# Minibinder edits against a YubB ferredoxin-like domain

The surface this binder covers takes in the edge strand of a β-sheet, the adjoining sheet face and a neighbouring helix. It belongs to a YubB ferredoxin-like domain-containing protein from Gammaproteobacteria. All structures and binding effects here are computed predictions, and however plausible they look, none has been measured.

Target sequence: MDQESIVYGCIKDISPSALESERIRVNREAMLSLPHADEWPFLSQEMFSIPGVSAPFFNYQTEVMHFGASYKAVEYEWDQWIAQFESLLSKMYWVSATVHLETELSGTHTFTWEANGSFHKPGSGNMRVRCEWSHEGSLGI

Starting minibinder, 69 residues: QKREYEVVFKFKGDDGKEKTFSSPVENDEDFQDFLSAFRDFMKNNGIDVDFRDVYDFLKLFAKLINRSQ

Each step edits the working design, meaning the best so far, and is compared with it. Edited positions always belong to the binder. The starting design has no reliably modelled placement on the target.

Step 1. Note on Val8Glu with Phe11Trp: predicted binding goes down. The edits add a charge and a larger ring to the binder's first strand. Neither this variant nor the start docks convincingly, so contacts cannot explain the difference.

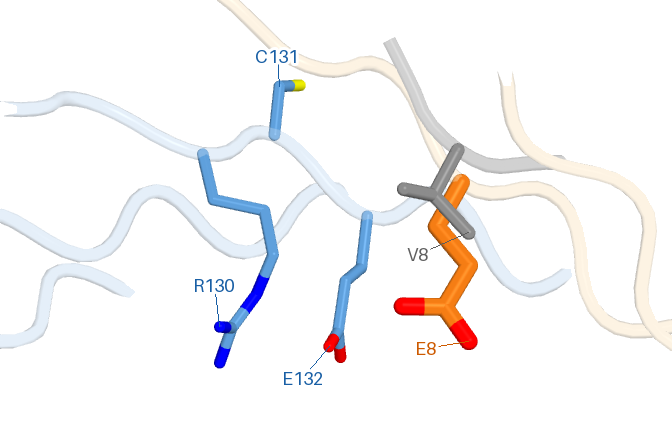
Val8Glu near target Arg130, Cys131 and Glu132, with the old side chain gray, the new one orange and target residues blue, as in all close-ups. Only one of the repeated predictions is pictured each time, with dashes for its possible hydrogen bonds; the discussion ignores those that don't recur across predictions.

Step 2. In the Gln1Ser and Asp53Ala variant, predicted recognition of the target improves. A credible complex appears, with Ser1 at the binder's tip against target Gly125, and Ala53 in its second helix against target Ser106 and Trp133. A methyl group is plausibly easier to bury beside tryptophan than a carboxylate, though either edit could be responsible. Both are carried forward.

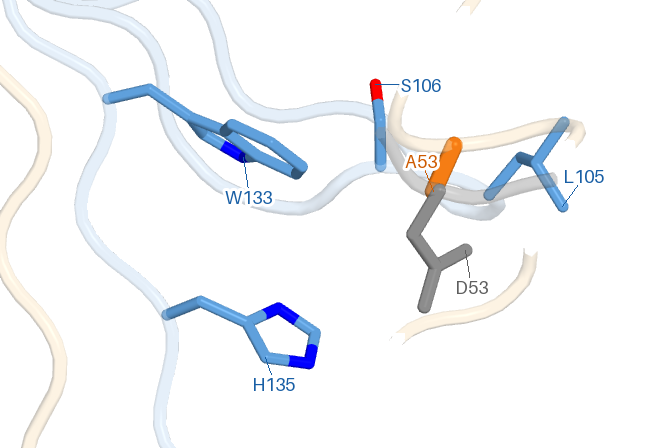
Asp53Ala with target Leu105, Ser106, Trp133 and His135.

Step 3. For Leu60Val with Leu64Lys, the predicted change in binding is a large decrease. In the second helix, Leu60 rests against target Glu75, Trp78, Leu101 and His109, and Leu64 against target Phe111 and Val129. The variant loses its reliable placement. Shortening one leucine and replacing the other with a charge probably disrupts this largely hydrophobic patch.

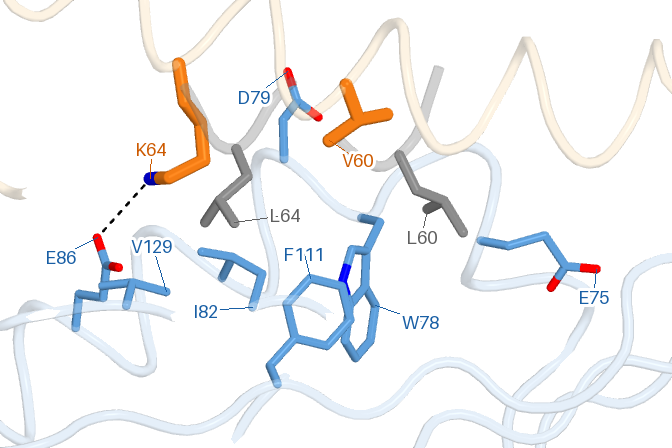
Leu60Val and Leu64Lys with target Glu75, Trp78, Ile82, Phe111 and Val129.

Step 4. The Val7Gln and Gly13Met variant is expected to bind less tightly than the working design. Both positions lie in the first strand, where Val7 only grazes target Cys131 and Gly13 brushes target Gly137 and Leu139. The variant has no dependable docking, which the loss of such light contacts does not readily explain.

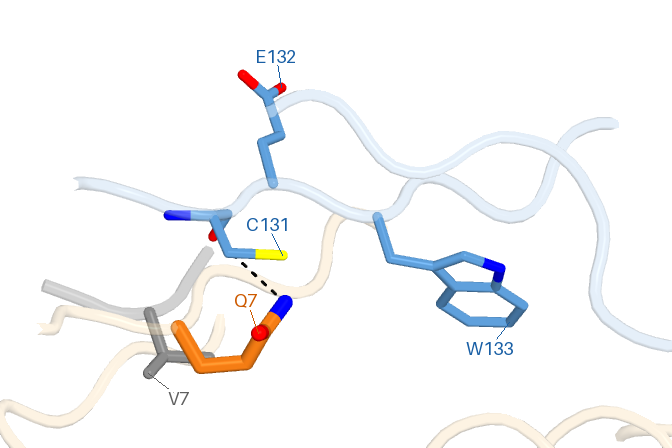
Val7Gln with target Cys131, Glu132 and Trp133.

Step 5. Note on Tyr5Phe with Phe57Ser: predicted binding drops. Tyr5, in the first strand, lies against target Val129, and Phe57, in the second helix, against target His109 and Trp133. The modelled placement becomes unreliable. Trading a whole ring for serine is the more drastic change, but this pair cannot separate the two effects.

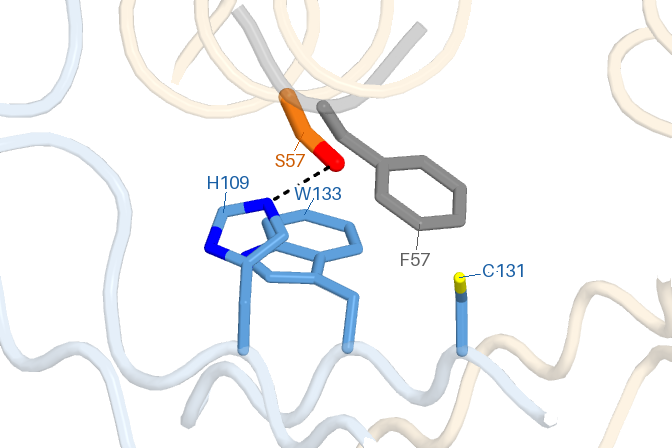
Phe57Ser with target His109, Cys131 and Trp133.

Step 6. In the Lys12Arg and Leu64Met variant, modelled recognition of the target is better. Arg12 keeps the lysine's backbone hydrogen bonds to target His135 and Gly137 but lacks its contact with target Glu136. Met64 retains target Phe111 and exchanges Val129 for Ile82 and Cys131. Its flexible, nonpolar chain may fit better between the target's helix and sheet, although neither edit is tested alone. Both join the working design.

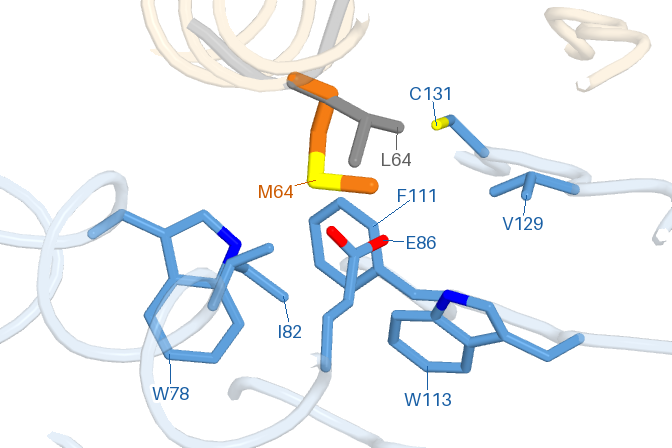
Leu64Met with target Ile82, Phe111, Val129 and Cys131.

Step 7. For Asp56Leu, the predicted change in binding is an increase. Asp56, in the second helix, only skims target Tyr76, Leu105 and Ser106, whereas Leu56 sits against target Glu75. Replacing a carboxylate near that glutamate with a hydrophobic group probably eases repulsion and improves packing. The edit is kept, despite lost contacts elsewhere with target Cys131, Ser134 and Gly137.

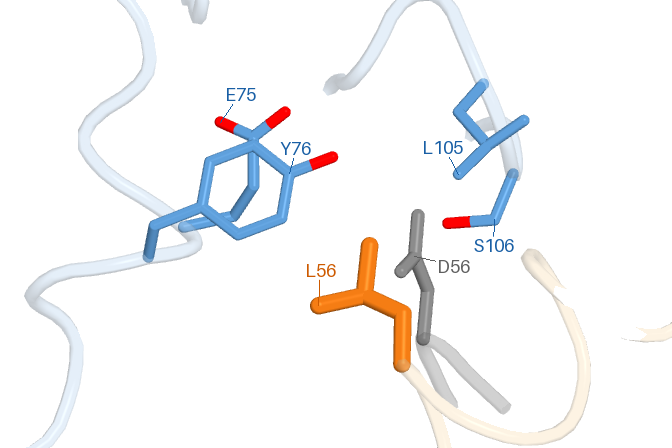
Asp56Leu with target Glu75, Tyr76, Leu105 and Ser106.

Step 8. The Val7Ala and Lys10Glu variant should, by prediction, bind less tightly. Ala7 grazes target Cys131 just as valine does. Glu10 preserves the strand's backbone bonds to target Trp133 and His135, but the lysine's salt bridge to target Glu132 becomes a like-charge pairing. That reversal is the likelier cause, even though it removes a positive charge from beside target Arg130.

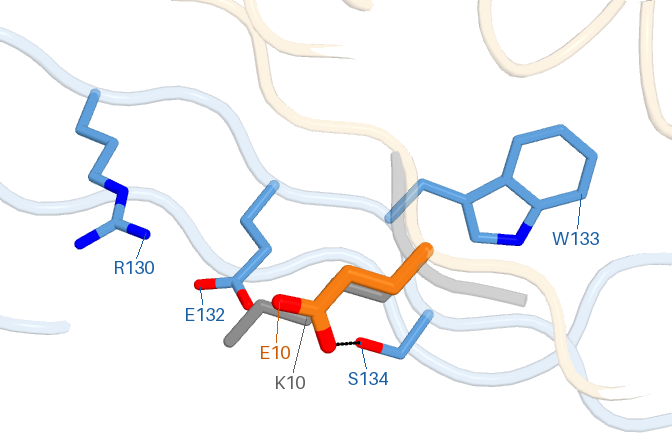
Lys10Glu with target Arg130, Glu132, Trp133 and Ser134.

Step 9. Note on Glu4Leu with Phe11Ile: computed binding goes down. Leu4 matches the glutamate's backbone bonds to target Met127 and Val129 and its contact with target Arg128. Ile11 keeps target His135 and Leu139 but misses Gly137, which the phenyl ring reaches. Less coverage there, or the loss of an acid near Arg128, could account for the result.

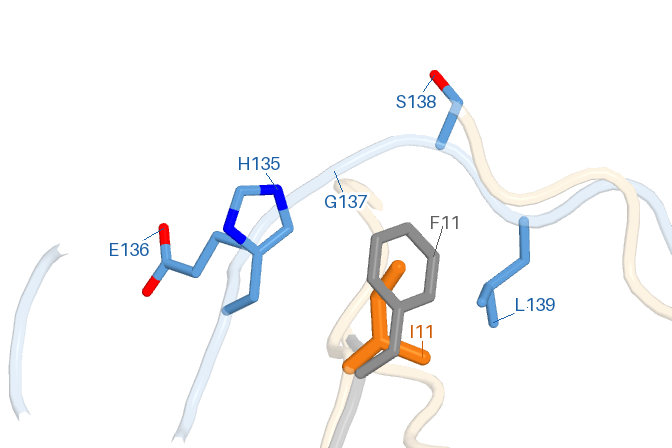
Phe11Ile with target His135, Gly137 and Leu139.

Step 10. In the Asp14Asn and Arg52Leu variant, predicted recognition is poorer. Asp14, in the loop after the first strand, hydrogen-bonds to target Ser138, while Asn14 makes a backbone bond to target Gly137 instead. Helix position 52 touches target Leu105 as either arginine or leucine, and binder Lys10 gains contact with target Ser134. These small exchanges give no clear explanation.

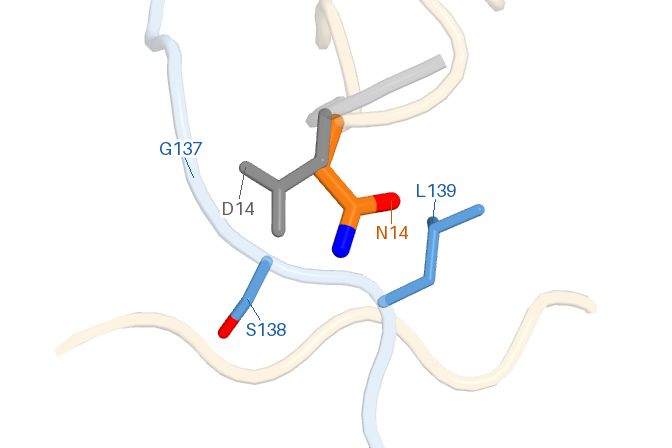
Asp14Asn with target Gly137, Ser138 and Leu139.

Step 11. For Leu60Trp, the predicted change in binding is essentially none. Tryptophan keeps the leucine's contacts with target Trp78, Leu101, His109 and Phe111, and also lies against target Glu75 and hydrogen-bonds to its backbone. The site evidently has room for a large ring, but these and other added contacts bring no net gain. Leu60 stays.

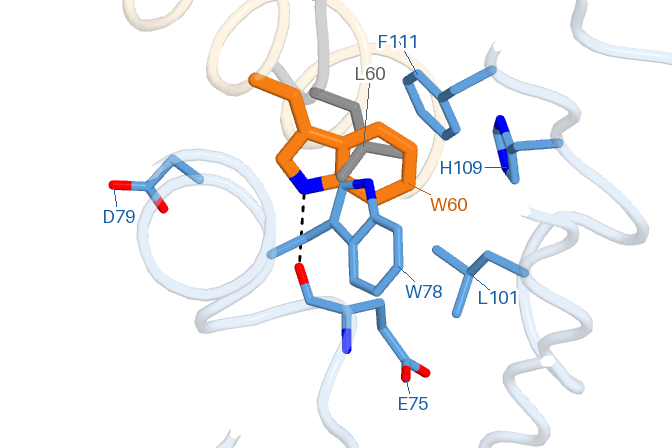
Leu60Trp with target Glu75, Trp78, Leu101, His109 and Phe111.

Step 12. The Leu56Lys variant is expected to bind far less tightly than the working design. Lysine keeps the contact with target Glu75, adds a salt bridge to it, and reaches target Leu105 and Ser106. The contacts alone would suggest a gain. Since leucine outperforms both aspartate and lysine here, the likely lesson is that stripping water from a charge costs more than the salt bridge returns.

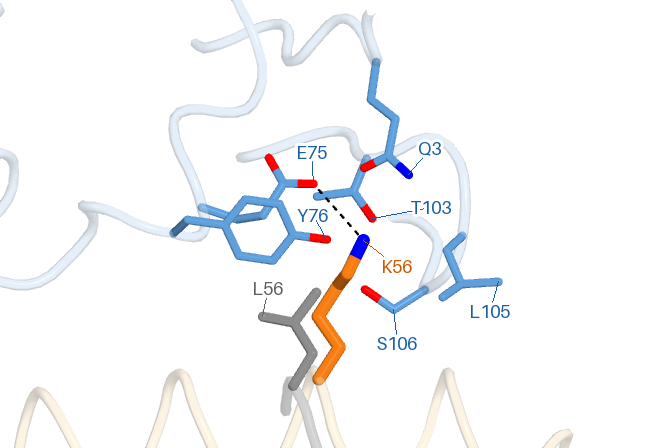
Leu56Lys with target Glu75, Tyr76, Leu105 and Ser106.

Step 13. Note on Glu6Ile with Phe9Ile: predicted binding falls sharply. Ile6 retains the backbone bond to target Cys131 but loses the one to Val129. Phe9 lies against target Trp133 and His135, whereas Ile9 merely grazes Trp133. Contacts with target Met127, Gly137 and Ser138 also go, suggesting that the strand loosens at both ends despite a new salt bridge from binder Glu4 to target Arg128.

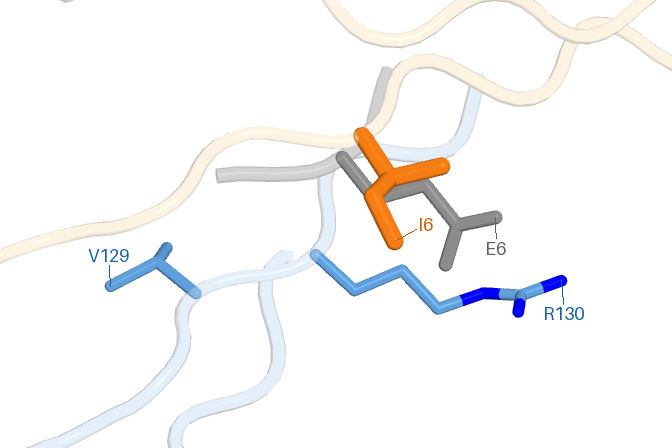
Glu6Ile with target Val129 and Arg130.

Step 14. In the Phe11Gln variant, modelled recognition of the target is poorer. The ring covers target His135, Gly137 and Leu139, while glutamine only brushes His135. Binder Met64 also loses target Ile82. This single edit suggests that the far end of the strand benefits from a broad nonpolar side chain.

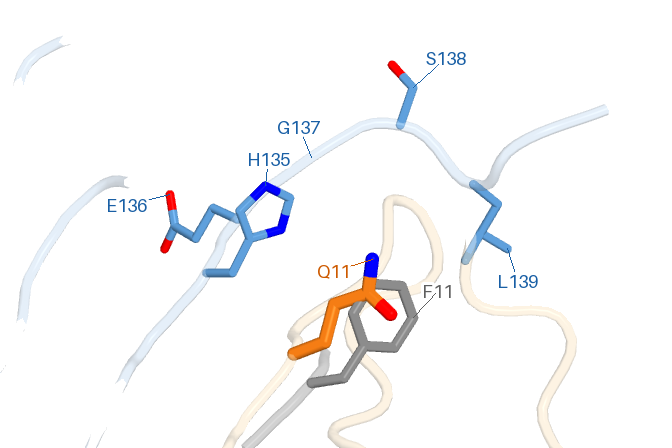
Phe11Gln with target His135, Gly137 and Leu139.

Step 15. For Phe9Asn, the predicted change in binding is a large decrease. With a small polar amide replacing the ring against target Trp133 and His135, the binder no longer docks reliably. Phe9 appears to be an aromatic anchor, consistent with the poor showing of the Ile9 variant.

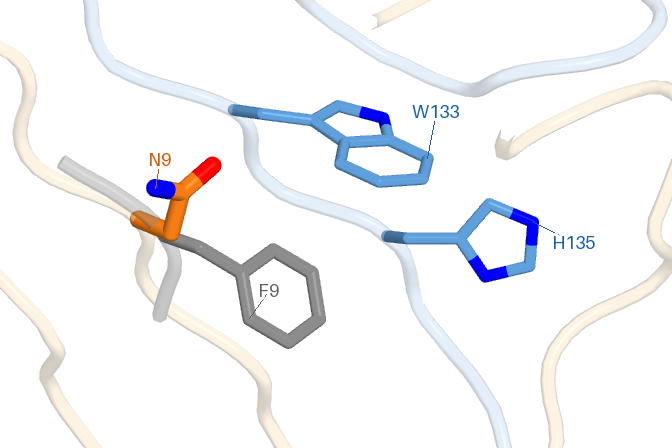
Phe9Asn with target Trp133 and His135.

Step 16. The Arg12Asn and Leu60Tyr variant is predicted to bind much less tightly. Asn12 keeps the backbone bonds but lacks the contact Arg12 now makes with target Glu136. Tyr60 retains target Trp78 and Phe111 but leaves Leu101 and His109 for Ile82. Binder Phe57 also loses target His109, and contacts with target Met127 and Arg128 go. Because tryptophan is tolerated at 60, size alone is an unlikely cause; the ring's shifted position or the loss of arginine may matter more.

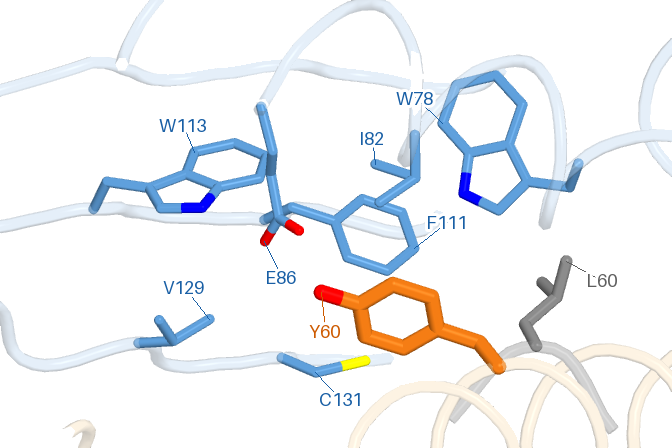
Leu60Tyr with target Trp78, Ile82 and Phe111.

Step 17. Note on Glu6Tyr with Met64Val: predicted binding goes down steeply. Tyr6 preserves the backbone bonds to target Val129 and Cys131 and adds contact with target Arg128. Met64 here spans target Ile82, Phe111 and Trp113, but valine reaches only Phe111. An underfilled pocket is a plausible cause, though losing the acid at position 6 may contribute.

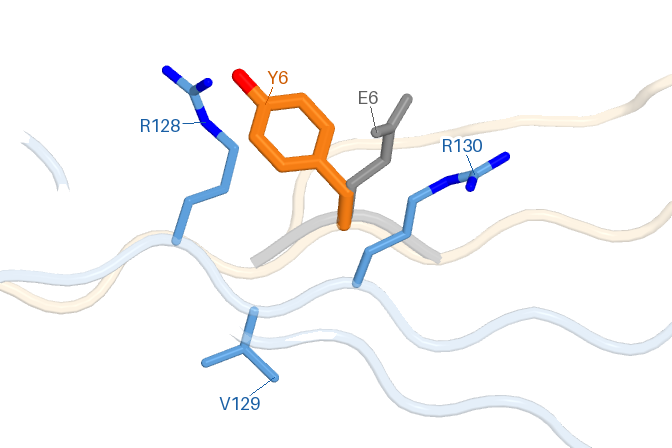
Glu6Tyr with target Arg128, Val129 and Arg130.

Step 18. In the Tyr5Phe variant, predicted recognition of the target is greatly improved. Phe5 keeps the contact with target Val129 and adds Cys131, probably because the ring settles more easily on this nonpolar surface without its hydroxyl. Binder Arg3 gains target Val129 and Leu56 gains target Tyr76, while contacts with target Glu136 and Ser138 lapse. The edit is kept, and it points to Phe57Ser as the likely liability in step 5.

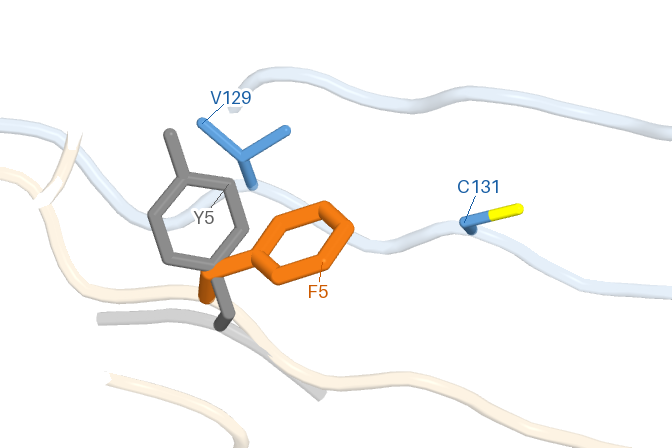
Tyr5Phe with target Val129 and Cys131.

The best design overall carries Gln1Ser, Tyr5Phe, Lys12Arg, Asp53Ala, Asp56Leu and Leu64Met. It is predicted to bind far better than the start, with a confidently modelled interface.

Final sequence: SKREFEVVFKFRGDDGKEKTFSSPVENDEDFQDFLSAFRDFMKNNGIDVDFRAVYLFLKLFAKMINRSQ

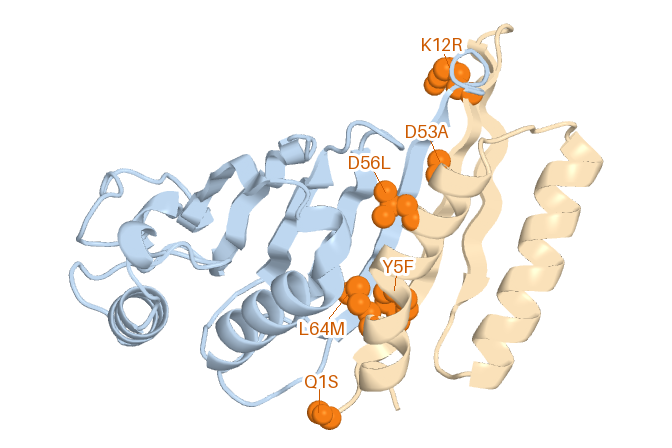
The whole final complex, with the target pale blue, the binder pale orange and side chains that differ from the start shown as orange spheres.

The predictions favor a binder strand that pairs through its backbone with target Met127 to Gly137, alongside a helix that covers the adjacent hydrophobic surface. On the strand, they favor phenylalanine at 5 against target Val129 and Cys131, at 9 against target Trp133 and His135, and at 11 against target His135 and Gly137. On the helix, they favor nonpolar residues: leucine at 56, leucine or tryptophan at 60 and, on evidence from paired edits, a small side chain at 53, phenylalanine at 57 and methionine at 64.

Charges seem best placed at the margins, where binder Lys10 pairs with target Glu132, and binder Arg3 and Arg67 with target Glu86. The predictions argue against a hydroxyl on the ring at 5, small or polar replacements for the aromatic anchors, and probably an acid at 10 or a short or charged side chain at 64. They also disfavor a charge at 56, even one that forms a salt bridge.